The target is a winged helix-turn-helix transcriptional regulator from Pseudonocardiaceae.

Target sequence: MSSEAAGLAAYERVAASIRAAVASGELGPGSRLPGNRDLAQQHGVSLPTLQKAVALLQEEGWLVPRASVGVYVSDDPPKDRPAVTLSDLRRAVVELRTAVSVIEERLDRLEGESNG

Starting antibody Fv, with VH and VL each numbered sequentially: VH: QVQLVESGGGVVRPGRSLRLSCAASGFTFEFTFMNWVRQAPGKGLEWVAYIASSSKYIYYRDSVKGRFTISRDDSKNTLYLQMNSLRTEDTAVYYCARFGQIDIPNGVTINVMDVWGLGTTVTVSS VL: DIVMTQSPLSLSVTPGEPASISCRSSQSLLDEDGENFLDWYLQKPGHSPQLLIYLASERFSGVPDRFSGSGSGTEYTLKISRVEAEDVGVYYCMQRLHDPLTFGQGTKLEIK

Predicted structure:
Amino acid sequence: MSSEAAGLAAYERVAASIRAAVASGELGPGSRLPGNRDLAQQHGVSLPTLQKAVALLQEEGWLVPRASVGVYVSDDPPKDRPAVTLSDLRRAVVELRTAVSVIEERLDRLEGESNG
Amino acid sequence: QVQLVESGGGVVRPGRSLRLSCAASGFTFEFTFMNWVRQAPGKGLEWVAYIASSSKYIYYRDSVKGRFTISRDDSKNTLYLQMNSLRTEDTAVYYCARFGQIDIPNGVTINVMDVWGLGTTVTVSS
Amino acid sequence: DIVMTQSPLSLSVTPGEPASISCRSSQSLLDEDGENFLDWYLQKPGHSPQLLIYLASERFSGVPDRFSGSGSGTEYTLKISRVEAEDVGVYYCMQRLHDPLTFGQGTKLEIK
């Protein structure tokens, strides 16, 4: 699969991964997030990309900064945005079906020349 | 080079409003927590407020809650302090200060007030 | 609020001699990883504050090695091994573990 087919920016993928870790309990409520440099290395992204993901998660309420001390997992994470919902899966399926349809149309055009 | 420049200070009567600005340059402002710190004439330093890189997380000292509003405009690299219902005890030089990030061995990232502006003077007198 | 108490509030030092400033907090400044969230600042006459020491003992970039910090928990000390004329000003400790952030009252250092 081409890297061009990815539907998410790198910071969105990192944010989704952290949300999933919080939802699963891998990152427990009130626990301290690893430092930015280590977390960026862990996710294979640049420091600015990691910072953007963390900022998004703070805005969404998944992470809570404590002044100068660090960033912590919220004790009361968003309830209206679970890591993966049935609606999320349905949306992903629709997107995949659309991509497949586009590919099929391109293939049909290429193969139509050999029939004619 | 990292720079912070405050403006908007002045002389006003009690009950009036002022808006302070802090223009930032030389660093990635949008990822940086920012502070206001004030110093009354002949007195020590007093922290006023901070705002995280996400404007959702804001904290004030109790004496200014409900009267002061800290905000930021990341597209303009500018920090603001809206000061309403000013009192004589708010008379001070107001500094903006950034929380610069320091990576310590073992992977911890901390924030320190490493760069301060020159300050802007607010005088509240009847 | 965490009360930060500095001692002495003023001191007068002969050039070349040592100086010592203490800072006491009303609560521990140790975090869960054992770091002490106590910083030291110098405000020279007519200037804005400048960071000297962070995490109780770490010298900030560009700060001369005659400045050193020590302490843990609730008791902290800033030492200047040989005071120079450029060291004149007011020294503040500040805690940043607990909100709101709080400073000590300041210690004015003068040259005899």

All structures and outcomes here are computed predictions, and none has been measured in the lab.

The first variant changes VL Phe37 to Leu in the starting design, our initial reference. The Phe ring, in CDR-L1, rests against the target's Val69. Once this replacement is made, the predicted interaction is undermined, so Phe stays. The Leu variant cannot be placed on the target with confidence, but a flat ring may cover this spot better than a smaller, branched side chain.

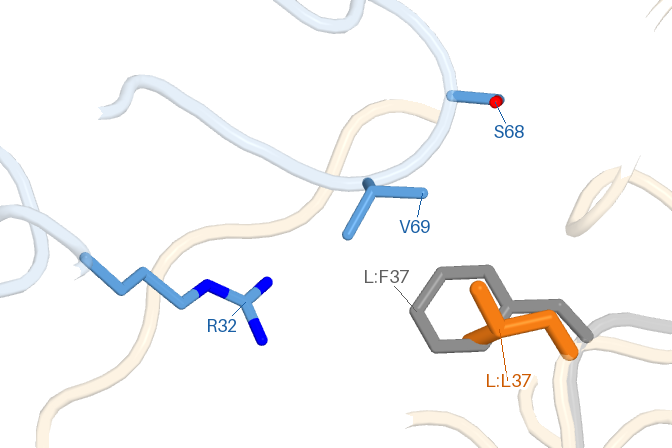
VL Phe37 to Leu, with the old side chain in gray, the new one in orange and target Arg32, Ser68 and Val69 in blue. Dashes in these pictures mark polar contacts in a single prediction; some don't hold up in repeat predictions, and the text doesn't count them.

VH Val108 to Phe alters a CDR-H3 residue that has no consistent contact with the target. When it is introduced, predicted binding improves, and this variant becomes the reference. The new ring lies against the target's Arg32. It probably spans a gap that Val cannot, and aromatic faces pair well with arginine's flat, charged end.

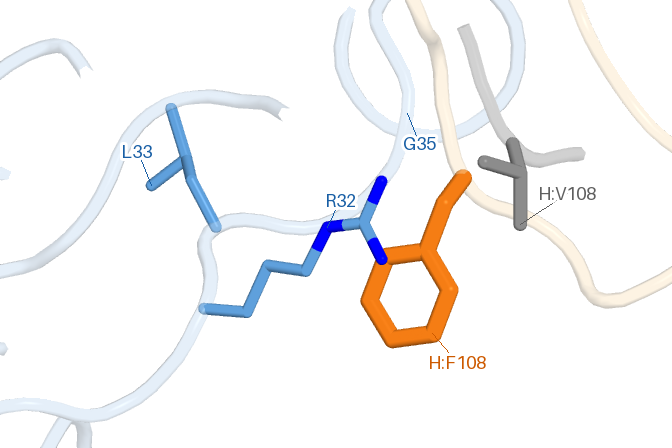
VH Val108 to Phe, with target Arg32, Leu33 and Gly35.

Also in CDR-H3, VH Phe99 to Ser replaces a ring that sits against the target's Ala67 and Ser68. Compared with the reference, it produces looser predicted binding and is dropped. Ser only grazes Ser68, and VH Asn111 and VL Arg96 lose hydrogen bonds to the same target loop. VH Tyr50 and Ser54 gain contacts, but these apparently cannot make up for the missing bulk.

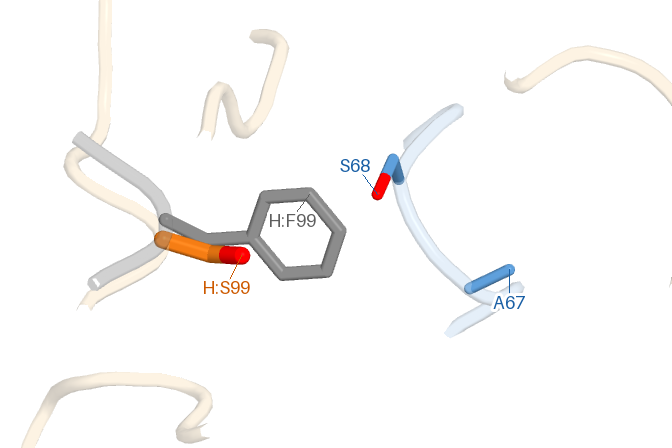
VH Phe99 to Ser, with target Ala67 and Ser68.

Next is VH Thr109 to Ser. This CDR-H3 threonine hydrogen bonds to the target's Arg32 through its backbone, and to the backbone of target Asn36 through its hydroxyl. Once Ser is in place, the modelled interaction is weakened, so Thr is kept. The Arg32 bond survives, but the Asn36 bond is lost, as is one between VH Gln101 and target Gln51. Threonine's methyl group likely helps aim the hydroxyl.

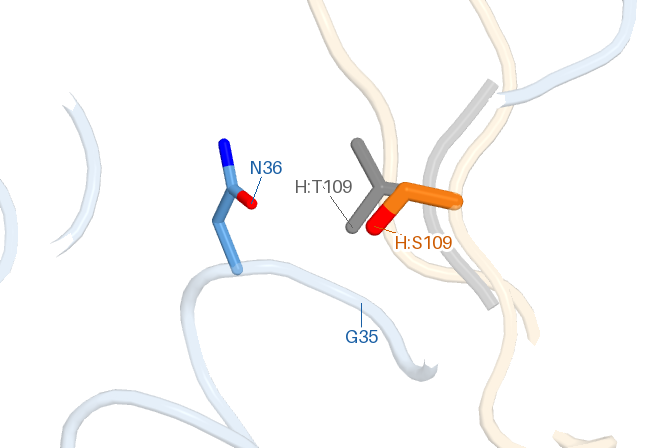
VH Thr109 to Ser, with target Gly35 and Asn36.

VH Asn111 to Asp puts a charge on a CDR-H3 residue that nestles against the target's Ala67 and Ser68 and hydrogen bonds to the Ala67 backbone. When it enters the reference, predicted binding declines sharply, and Asn stays. No reliable bound arrangement emerges for Asp. Its shape is similar, so the likely trouble is losing a hydrogen bond donor while pressing a negative charge against the target's backbone.

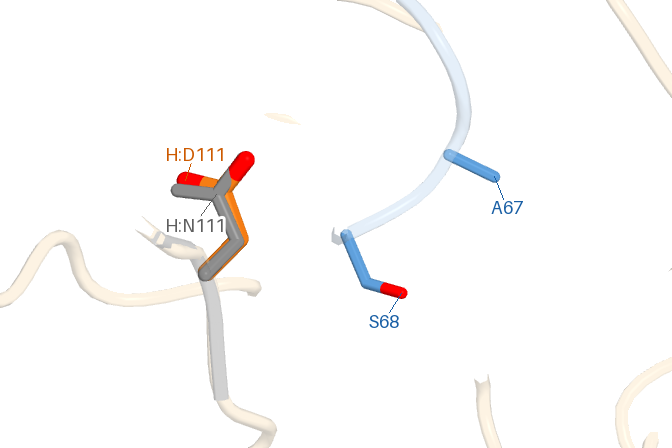
VH Asn111 to Asp, with target Ala67 and Ser68.

In CDR-H2 comes VH Tyr57 to Asn. The tyrosine hydrogen bonds to the target backbone at Gln58 and Leu63 and lies against Gln58, Val64 and Pro65. Relative to the reference, the replacement gives looser computed binding and is set aside. Asn keeps only the Pro65 contact. It can form hydrogen bonds, but seems too short to reach these partners or cover the same surface.

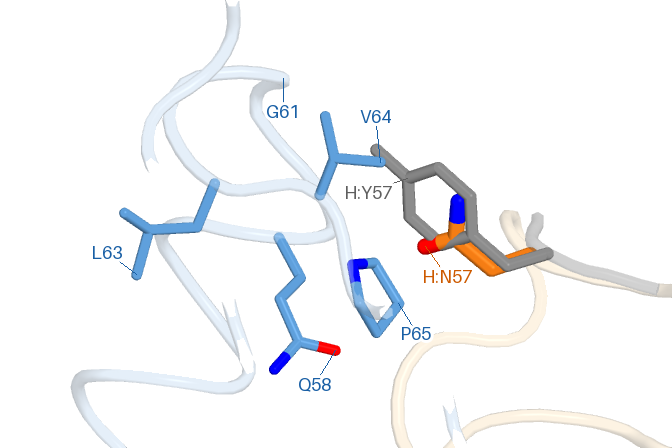
VH Tyr57 to Asn, with target Gln58, Gly61, Leu63, Val64 and Pro65.

VH Thr109 to Ala returns to the residue that bonds to the target's Arg32 and Asn36. Once this replacement is made, the predicted interaction is severely undermined, and Thr again remains. The modelled complex is too uncertain to read contacts from. Still, the order of Thr over Ser over Ala suggests that the hydroxyl matters and works best on a branched side chain.

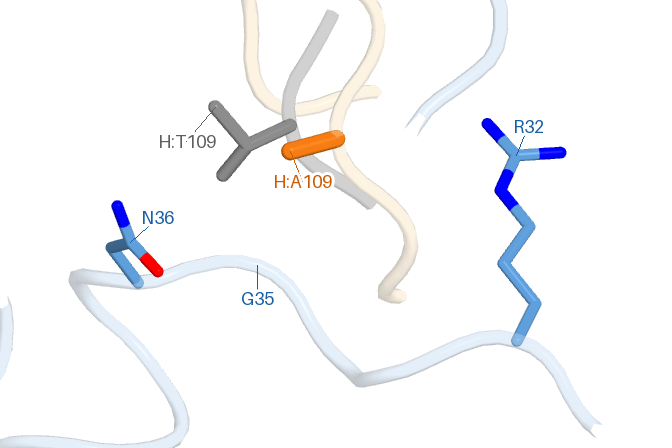
VH Thr109 to Ala, with target Arg32, Gly35 and Asn36.

VH Phe33 to Tyr adds a hydroxyl to a CDR-H1 ring that touches the target's Pro65 and Ala67. When it is introduced, predicted binding improves, making this variant the reference. Tyr retains both contacts and hydrogen bonds to target Gln58, while VH Asn111 gains a backbone-to-backbone bond with target Ser68. Either new bond could contribute to the gain in this setting.

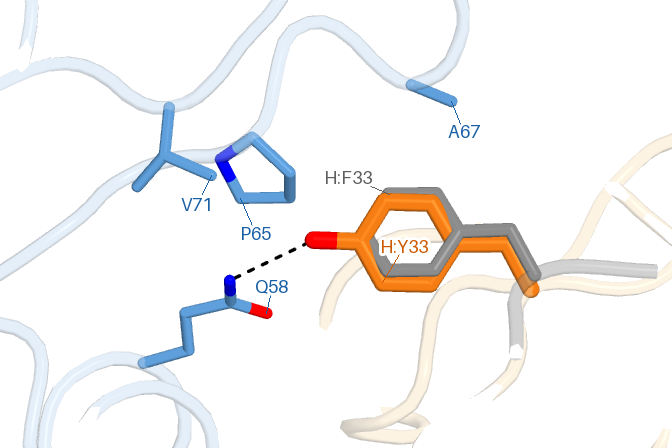
VH Phe33 to Tyr, with target Gln58, Pro65, Ala67 and Val71.

VH Asp103 to Trp replaces a CDR-H3 residue that lies against the target's Arg37 and forms a salt bridge with it. Compared with the reference, it produces far looser predicted binding and is not kept. The variant has no dependable placement on the target. Trp cannot supply the opposite charge that Arg37 pairs with, and its bulk may also be hard to accommodate.

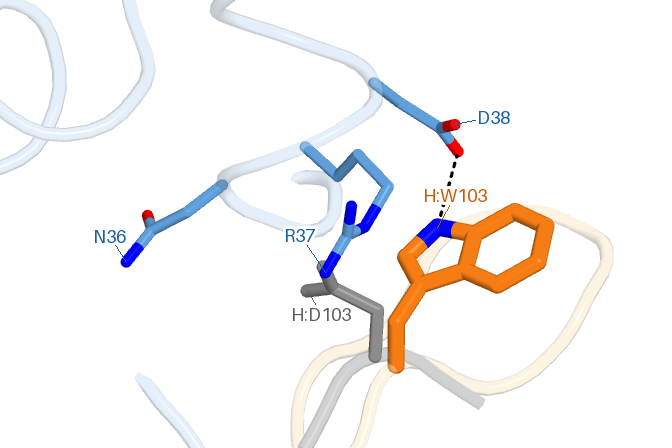
VH Asp103 to Trp, with target Asn36, Arg37 and Asp38.

VH Gly107 to Ala adds a methyl group where the CDR-H3 backbone hydrogen bonds to the backbone of target Gly35. Once it is made, the predicted interaction is about as strong as in the reference, which keeps Gly. The Gly35 bond persists, plausibly because it needs no side chain. New hydrogen bonds link VH Asp103 to target Asn36 and Arg37, and VH Asn106 to target Asp38, but they bring no clear benefit.

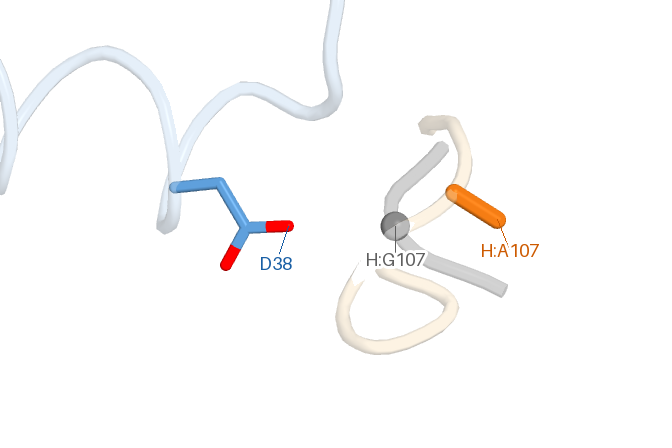
VH Gly107 to Ala, with target Asp38.

In CDR-L3, VL Arg96 to Val replaces a residue that touches the target's Ser68 and hydrogen bonds to it through both backbone and side chain. When Val is introduced, predicted binding improves, and the variant becomes the reference. Val touches Ser68 without those bonds. Around it, VH Tyr50 gains a hydrogen bond to the target's Ala67 backbone, VH Asn111 gains one to Ser68, and VL Phe37 now meets Ser68, although VH Tyr33 and Asn111 no longer pack against Ala67. A compact side chain may let this target loop settle more favorably between VH and VL.

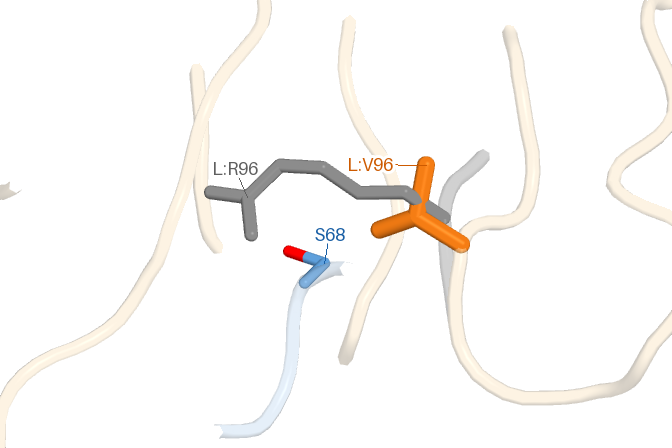
VL Arg96 to Val, with target Ser68.

VH Tyr33 to Phe reverses the earlier replacement, now with VL Val96 present. Here Tyr hydrogen bonds to the target's Gln58 and rests on Pro65. Set against the reference, Phe produces roughly equivalent predicted binding, so Tyr stays. Phe holds the Pro65 contact and gives up the Gln58 bond. The hydroxyl's value may depend on its surroundings, though the contacts do not explain why it helps earlier and seems dispensable now.

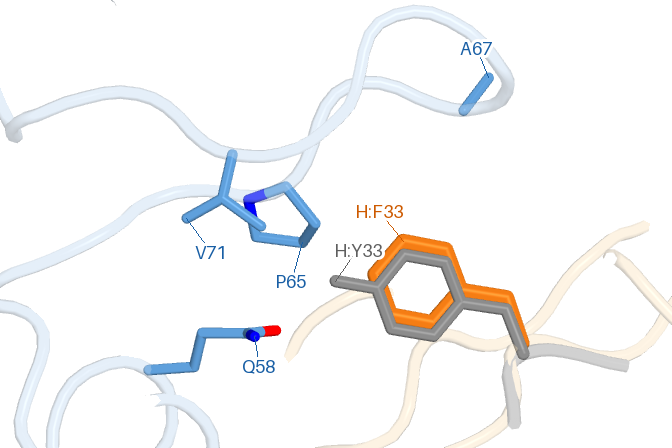
VH Tyr33 to Phe, with target Gln58, Pro65, Ala67 and Val71.

VH Tyr33 to Thr puts a small polar residue in place of the ring that meets the target's Gln58 and Pro65. Once this is done, the modelled interaction is largely preserved, and the reference is unchanged. Thr makes no lasting contact with the target. VH Tyr50 also loses its bond to target Ala67, and VH Lys56 its contact with target Glu59. Why these losses cost so little is unclear, but position 33 appears to carry little weight in this reference.

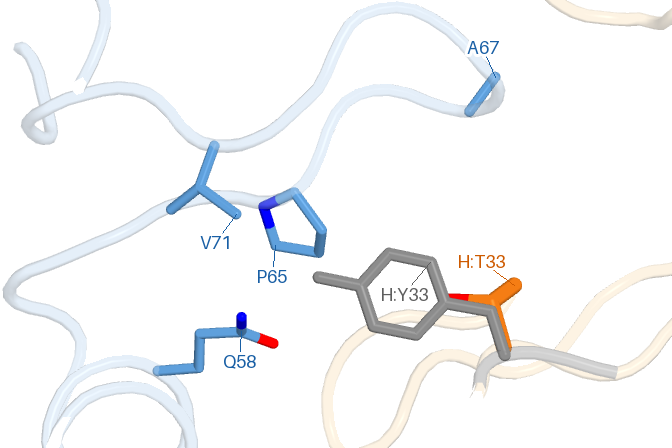
VH Tyr33 to Thr, with target Gln58, Pro65, Ala67 and Val71.

VH Phe31 to Tyr modifies a CDR-H1 ring lying along a target helix, against Pro48, Gln51 and Lys52. When it is introduced, predicted binding holds steady, and Phe is retained. Tyr still touches Gln51 and Lys52 but no longer Pro48. Its hydroxyl finds no hydrogen bond partner on the target, so the two rings probably do much the same job.

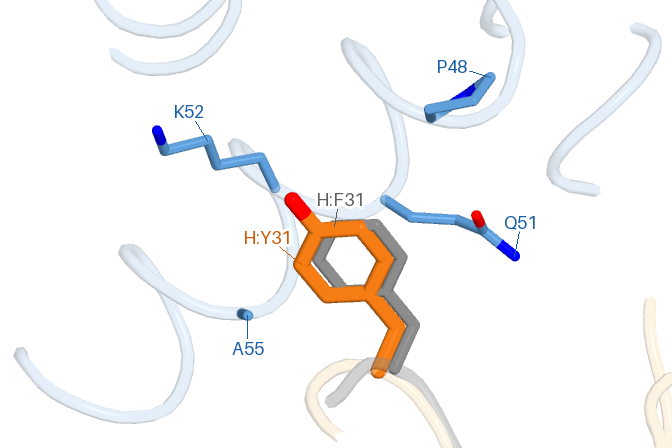
VH Phe31 to Tyr, with target Pro48, Gln51, Lys52 and Ala55.

The best design overall combines VH Val108 to Phe, VH Phe33 to Tyr and VL Arg96 to Val. It ranks far above the starting design in predicted binding, and its interface is modelled with moderate confidence.

Its sequence: VH: QVQLVESGGGVVRPGRSLRLSCAASGFTFEFTYMNWVRQAPGKGLEWVAYIASSSKYIYYRDSVKGRFTISRDDSKNTLYLQMNSLRTEDTAVYYCARFGQIDIPNGFTINVMDVWGLGTTVTVSS VL: DIVMTQSPLSLSVTPGEPASISCRSSQSLLDEDGENFLDWYLQKPGHSPQLLIYLASERFSGVPDRFSGSGSGTEYTLKISRVEAEDVGVYYCMQVLHDPLTFGQGTKLEIK

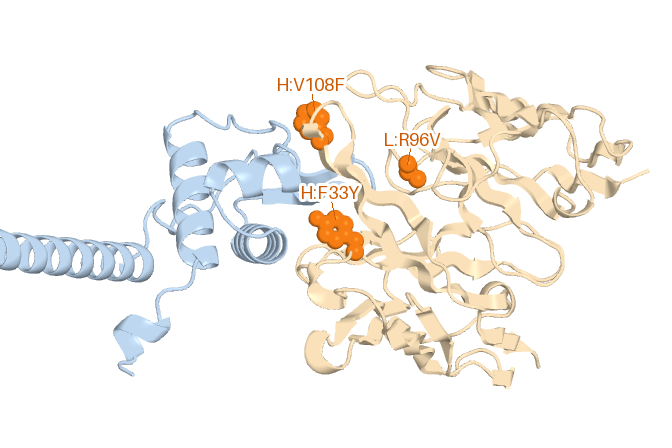
The whole final complex, with the target in pale blue, the binder in pale orange and the side chains that differ from the start as orange spheres.

Against this target, the predictions favor a CDR-H3 that holds two stretches at once. Along target Arg32 to Arg37, they prefer an aromatic ring at VH 108, the branched, hydroxyl-bearing Thr at VH 109 and the negatively charged Asp at VH 103. Around target Ala67 to Val69, they prefer Phe at VH 99 and the neutral amide of Asn at VH 111, supported by Phe at VL 37 and a compact Val over Arg at VL 96. In CDR-H2, VH Tyr57 supplies both a broad ring and a hydroxyl that reaches the target's backbone.

Other positions look more forgiving. VH 31 accepts Phe or Tyr, VH 107 accepts Gly or Ala, and VH 33 accepts Tyr, Phe or Thr with VL Val96 present. The predictions argue against shrinking the rings at VH 57, VH 99 and VL 37 or trimming VH Thr109 to Ser, and most strongly against Ala at VH 109, Asp at VH 111 and Trp at VH 103.